Comparing side-chain swaps in a nanobody against a CopG family protein

The target is a bacterial ribbon-helix-helix protein of the CopG family: MTAKRKVSVSLDEDLVAELEAADEALSGQVNEAIRAEVERRRRNRLLTGMLDSLDAEYGPVDEALVAKYTELL

The binder is a nanobody with this starting sequence: EVQLVESGGGLVQPGRSLTLSCAASGFTVSDSILGWYRQAPGKQRELVAAIADDRTVYADSVKGRFTISRDNAKNSIYLQMNSLRPEDTALYYCAAFILGGDPVKSYWGQGTQVTVSS

In silico complex, binder last:
Amino acid sequence: MTAKRKVSVSLDEDLVAELEAADEALSGQVNEAIRAEVERRRRNRLLTGMLDSLDAEYGPVDEALVAKYTELL
Amino acid sequence: EVQLVESGGGLVQPGRSLTLSCAASGFTVSDSILGWYRQAPGKQRELVAAIADDRTVYADSVKGRFTISRDNAKNSIYLQMNSLRPEDTALYYCAAFILGGDPVKSYWGQGTQVTVSS
Repeated sequence: MTAKRKVSVSLDEDLVAELEAADEALSGQVNEAIRAEVERRRRNRLLTGMLDSLDAEYGPVDEALVAKYTELL
Repeated sequence: EVQLVESGGGLVQPGRSLTLSCAASGFTVSDSILGWYRQAPGKQRELVAAIADDRTVYADSVKGRFTISRDNAKNSIYLQMNSLRPEDTALYYCAAFILGGDPVKSYWGQGTQVTVSS
């Protein structure tokens, strides 16, 4: 699967306190949070590009359909 | 060269089920937005269902009856169509939207016909 690389970062103390209170390993929680955000950003780029492509090929995308597609975020 | 090949269409009676398959080549399905669209005679092509990562969306007319899924190992997506109705009759297309260049490119299959009739 995916190899891990050790890194050093600083996090706000209130965030660390919440993570430590969750009774789960800190590094695992941070890894999952970053993964979720990176995947969300990639989906957003895909979605934006998809809507641009549909608009270019078929004309302005209906607002209700745009709202439907944003549920993929 | 990106290709999308639909299969699984056919003639079925109302209330029955069909599974459509879309085999993708030239890109990895997990890195794209994929979806099923349909076009009935005299109508515009409409969204049926789409999938990105673990997220799915459905047209209101099919929600609860149709399920889109992805199999990364087979580089394919599927559409399970249950409780089929005559108004589901259409040519069904697989589509992919890929970050392979700038801008995002759209790719469409040739379609597979689904006919629901008594």

The site is largely helical. The target's L46, M50, L54 and L72 offer nonpolar surface, its R42, R43 and K68 carry positive charge, and the binder meets them with all three CDR loops and part of its framework. Residues are numbered sequentially along each chain, not by an antibody scheme.

All structures and effects on binding described here are computed predictions, not laboratory measurements. Each trial applies a few swaps together to the incumbent, the best design so far, and is judged against it.

Trial 1 makes the swaps I33L, Y58R and L99F, and predicted affinity decreases. In the incumbent, binder I33 rests against target L46, L47, M50 and L72, while binder L99 lies on target R45 and L46. Reshaping either could spoil that fit. Binder Y58 makes a backbone hydrogen bond to target K68, which says little about side-chain preference. The variant cannot be placed reliably, so its new contacts are unknown.

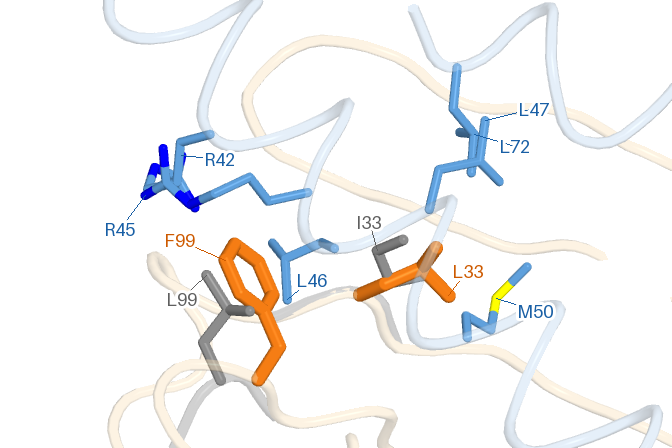
I33L and L99F are overlaid on the earlier pose near target R45, L46 and M50, with old side chains gray, new ones orange and target residues blue. In every panel, a dashed line is a polar contact in that particular model; only those that persist from model to model count as bonds in the text.

Trial 2 combines I33F, R55D and V57W, and is predicted to bind more weakly. Aspartate would remove the repulsion between binder R55 and target R43, but that arginine also touches target L72 and hydrogen bonds to the L73 backbone. The two new aromatic rings may also crowd the interface. With no dependable pose, these remain inferences.

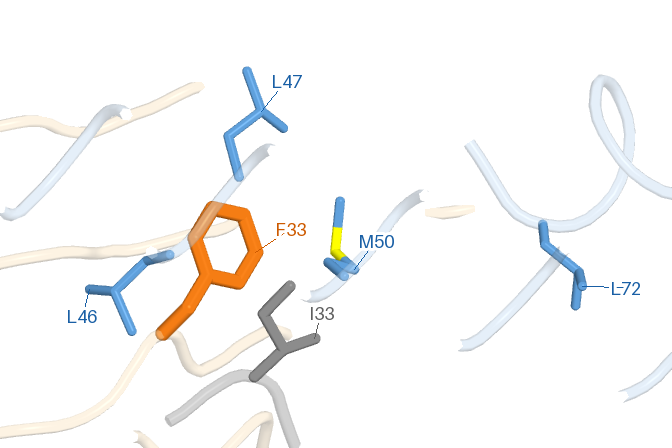
I33F is shown among target L46, L47, M50 and L72.

With A52V and V57I in trial 3, predicted affinity increases greatly. Binder V52 meets target R43 and L72, as alanine did, but with two more carbons. Binder I57 keeps the contacts with target K68, E71 and L72 and adds Y69. Although binder I33 loses touch with target L47, the modestly larger side chains probably fill the space around target L72 better. This variant becomes the incumbent.

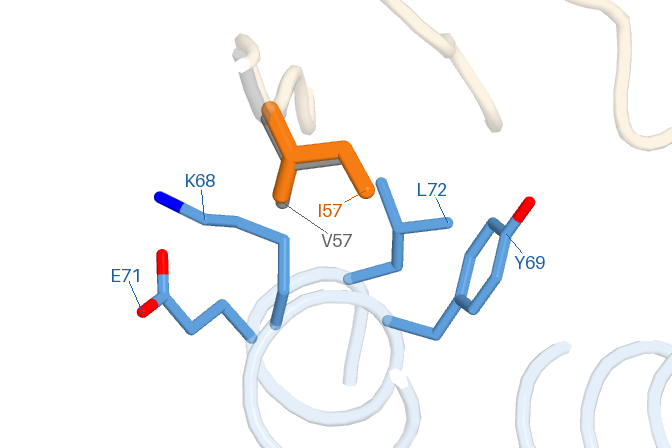
V57I is shown beside target K68, Y69, E71 and L72.

Trial 4 pairs V52L with D102G and is predicted to be strongly deleterious. No reliable complex emerges. Binder D102 has no consistent target contact, so suspicion falls on leucine, which may be too long for the space by target R43 and L72. Glycine could also loosen CDR3.

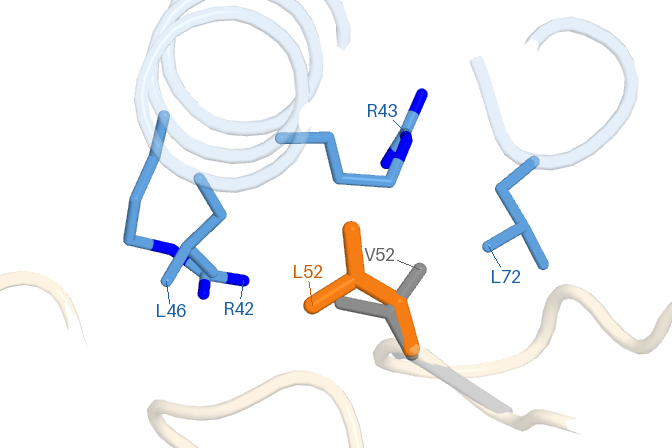
V52L is overlaid on the earlier pose near target R43 and L72.

In trial 5, D53I and F97Y lower predicted affinity sharply. Binder D53 forms salt bridges with target R42 and R43, which isoleucine cannot do. Binder F97 lies against target M50 and L54, where a tyrosine hydroxyl might be costly to bury. The variant's placement is uncertain, and either swap could be responsible.

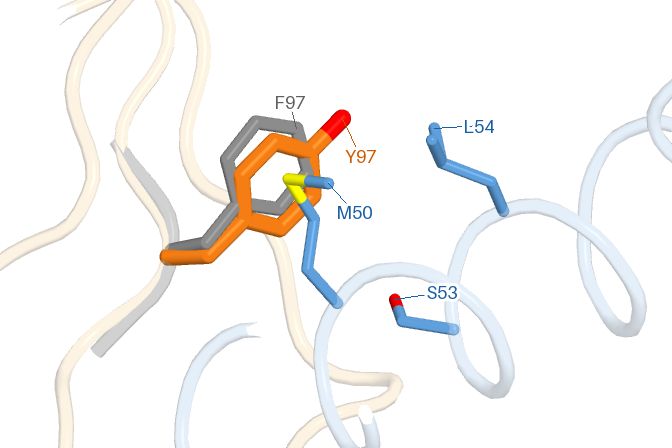
F97Y is overlaid on the earlier pose near target M50, S53 and L54.

Trial 6 introduces D53Q, I57N and Y58W, and the variant is predicted to bind far more weakly. It yields no trustworthy pose, but chemistry suggests reasons. Glutamine is polar yet lacks the charge that complements the target's arginines, and asparagine puts an amide where binder I57 lays hydrocarbon against target Y69 and L72. The effect of tryptophan cannot be separated from these.

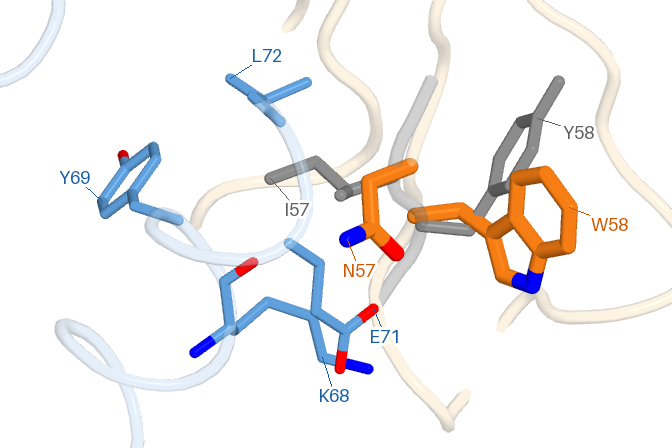
I57N and Y58W are overlaid on the earlier pose near target K68, Y69 and L72.

Trial 7 brings I57V, F97W and S106G, which together are predicted to be beneficial. Binder W97 covers target M50 and L54 with a broader ring than phenylalanine. Meanwhile binder V57 gives up target Y69, and G106 loses serine's hydrogen bond to target E57, only grazing S53. The larger ring plausibly outweighs these losses, perhaps helped by room that glycine leaves. All three swaps carry forward.

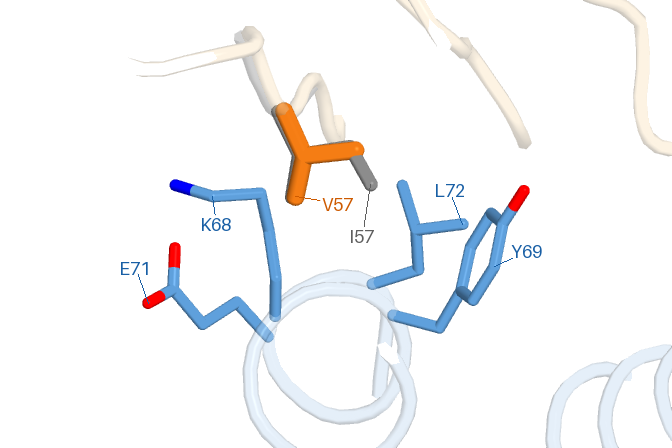
I57V is shown beside target K68, Y69, E71 and L72.

The swaps of trial 8, L34N, R55K and V104P, are predicted to be roughly neutral, so the incumbent stays. Binder position 34 makes no regular target contact in either form, and P104 sits on target G49 as valine did. Binder K55 stays against target R43 and L72 but drops the hydrogen bond to L73. A new backbone hydrogen bond from binder G106 to target S53 may compensate.

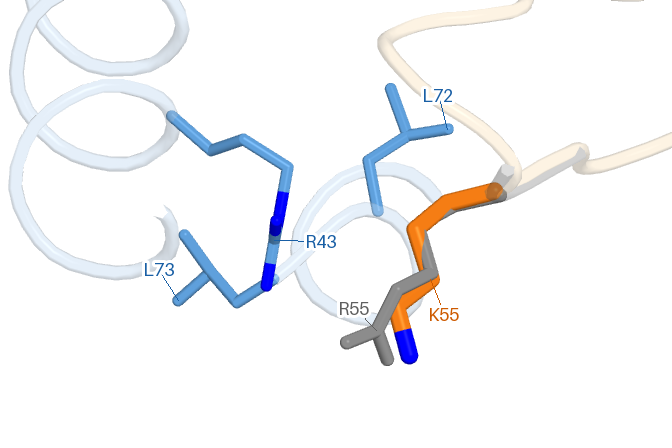
R55K is shown with target R43, L72 and L73.

Trial 9 tests S32T, T56A and W97D, and predicted affinity decreases steeply. Binder S32 and T56 only brush the target, whereas W97 lies on its M50 and L54. Replacing a large ring with a small charged group on nonpolar surface is the likeliest cause, though there is no reliable pose to confirm it.

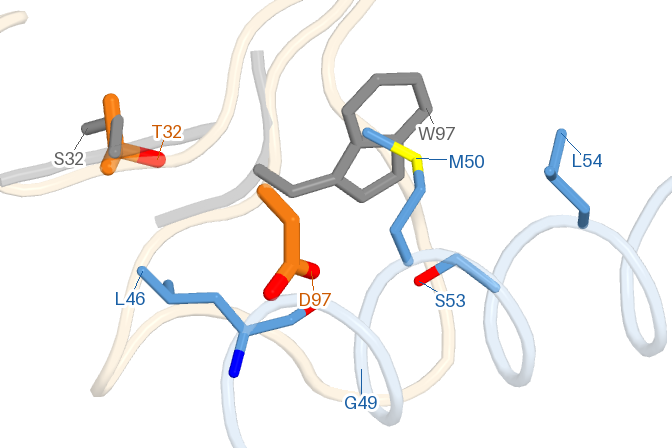
W97D and S32T are shown near target L46, M50 and L54.

Carrying W97M and L99Q, the trial 10 variant is predicted to bind more weakly. Binder M97 touches target L46, G49 and M50 but not L54. Binder Q99 retains only target R42, where leucine also reached R45 and L46. Elsewhere, binder I33 loses target M50, while binder Y37 gains it and W108 gains both target M50 and L54. These framework contacts apparently fail to replace the lost loop packing.

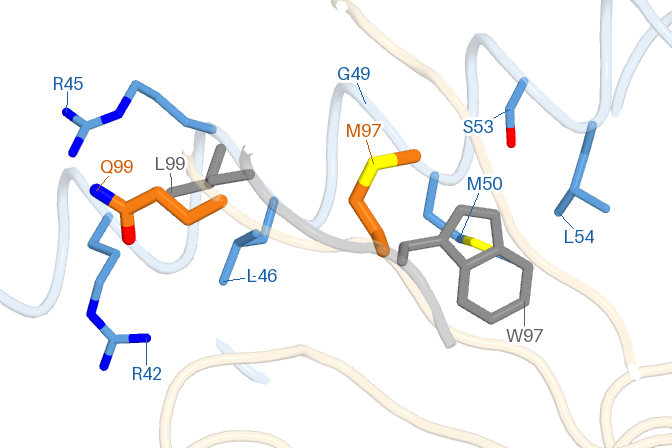
W97M and L99Q are shown near target R42, L46, M50 and L54.

Trial 11 applies D53G and G106L, a pair predicted to be highly deleterious. Glycine cannot form the salt bridges to target R42 and R43, and leucine adds bulk near target S53, where there may be little room. Both explanations are tentative because the complex is poorly defined.

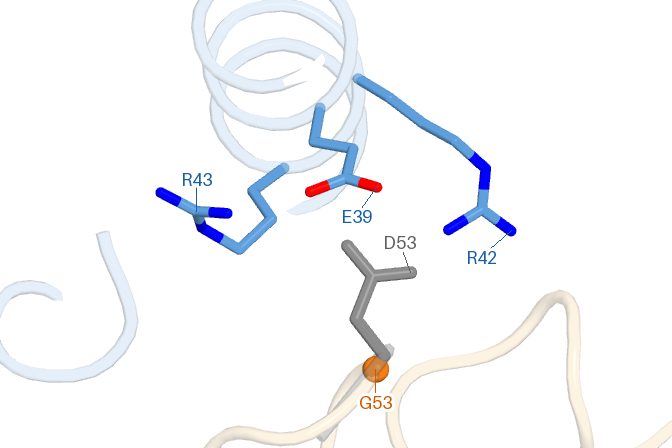
D53G is shown with target E39, R42 and R43.

For R55N and T56L in trial 12, the prediction is a large decrease in affinity. Asparagine removes a positive charge near target R43, but is probably too short to reproduce arginine's contacts with target L72 and L73. Leucine replaces a threonine that merely skims target L72 and might disturb CDR2. No convincing pose distinguishes these possibilities.

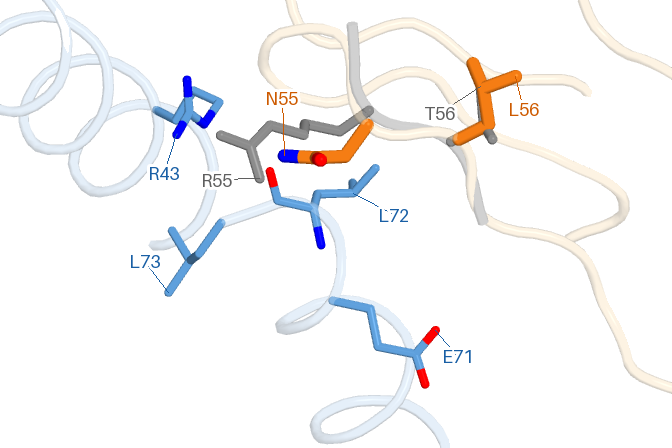
R55N and T56L are overlaid on the earlier pose near target R43, L72 and L73.

Trial 13 makes the swaps W97F and I98V, and predicted affinity decreases. The partners are unchanged: binder residue 97 still meets target M50 and L54, and binder residue 98 still grazes target L46. Contacts alone therefore do not explain the result, although it agrees with trial 7 in suggesting a preference for the larger ring.

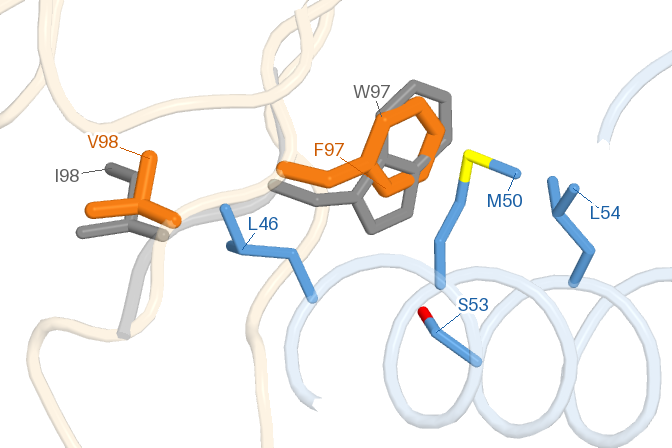
W97F and I98V are shown near target L46, M50 and L54.

Trial 14 joins S32G with V57I and is predicted to bind more tightly. Binder position 32 remains at the edge of target L46, while I57 regains target Y69. The same added contact accompanies the gain in trial 3, making isoleucine a plausible contributor, though glycine could help by altering CDR1. Both swaps enter the incumbent.

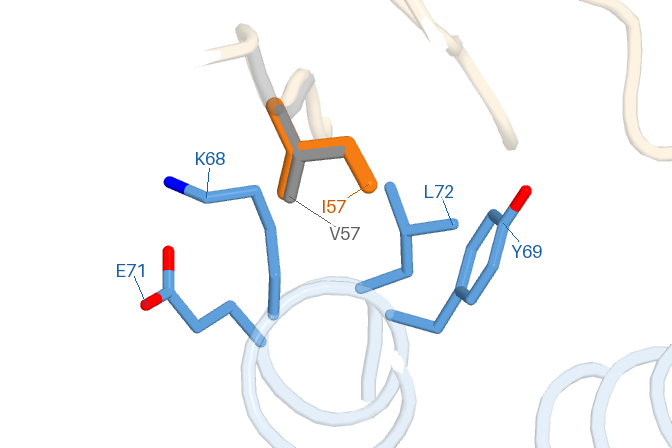
V57I is shown against target K68, Y69, E71 and L72.

In trial 15, I33L and W97L are predicted to weaken binding greatly. The incumbent's I33 sits against target L46, L47 and M50, and its W97 now hydrogen bonds to target S53 as well as covering M50 and L54. Leucine branches differently from isoleucine and has neither tryptophan's breadth nor its ring NH. The new pose is uncertain, but being nonpolar seems insufficient at one or both positions.

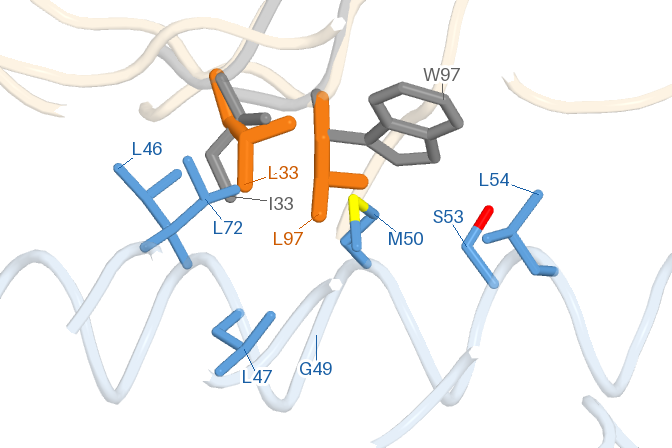
I33L and W97L are overlaid on the earlier pose near target L46, M50 and L54.

Trial 16 tries D53A with L99M, and predicted affinity falls sharply. Flexible methionine may fit target R45 and L46 less well than leucine, and alanine forfeits the salt bridges to target R42 and R43. As with every other variant lacking binder D53, no credible pose results, which points toward the missing charge.

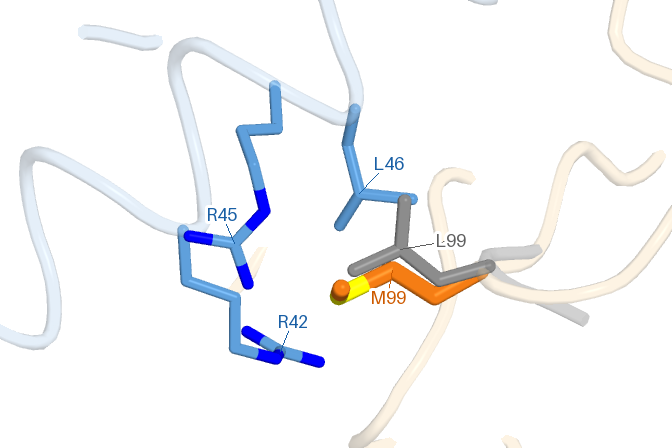
L99M is overlaid on the earlier pose near target R42, R45 and L46.

Trial 17 combines V52E and W97Q, and is predicted to be severely deleterious. Glutamate could in principle pair with target R43, but it also brings charge against target L72, while glutamine withdraws the ring from target M50 and L54. Lost nonpolar packing is a reasonable inference, though the variant's contacts cannot be established.

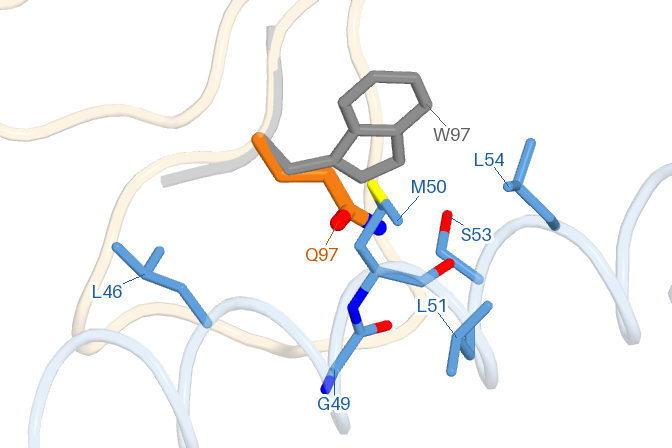
W97Q is overlaid on the earlier pose near target M50, S53 and L54.

The highest-ranked design is the variant from trial 14: EVQLVESGGGLVQPGRSLTLSCAASGFTVSDGILGWYRQAPGKQRELVAAIVDDRTIYADSVKGRFTISRDNAKNSIYLQMNSLRPEDTALYYCAAWILGGDPVKGYWGQGTQVTVSS

It differs from the start by S32G, A52V, V57I, F97W and S106G and is predicted to bind far more tightly, with moderate confidence in the modelled interface.

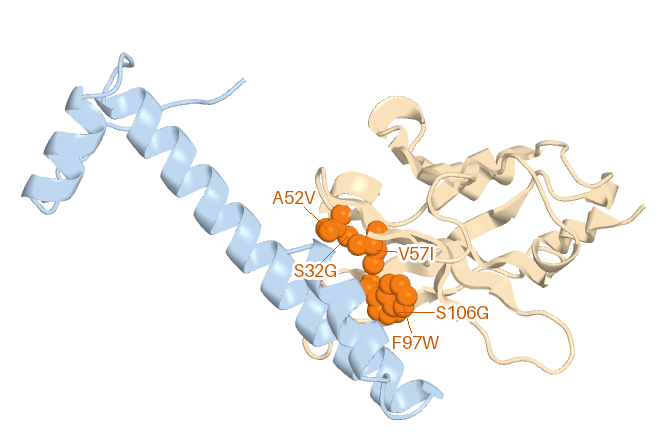
The whole final complex is shown with the target pale blue, the binder pale orange and side chains that differ from the start as orange spheres.

Against this target, the predictions favor closely fitted nonpolar side chains alongside a well-placed negative charge. Since no swap is tested alone, each preference is an inference. In the binder's CDR3, they favor tryptophan at 97 over target M50 and L54, and leucine at 99 against target R45 and L46. In CDR1, isoleucine at 33 suits target L46, L47 and M50. In CDR2, valine at 52 and isoleucine at 57 pack around target L72, and aspartate at 53 pairs with target R42 and R43. Binder position 55 appears to suit a long arginine or lysine despite the like charge nearby.

The binder's framework also contributes in the model, though these positions are untested: its Y37 and L47 meet target Y69, its R45 and W108 meet target Y58, and its D60 forms a salt bridge with target K68.

The predictions disfavor variants that remove the binder's charge at 53, shrink 97, reshape 33 or shorten 55, as well as those that put a longer or charged side chain at 52 or a polar or very bulky one at 57.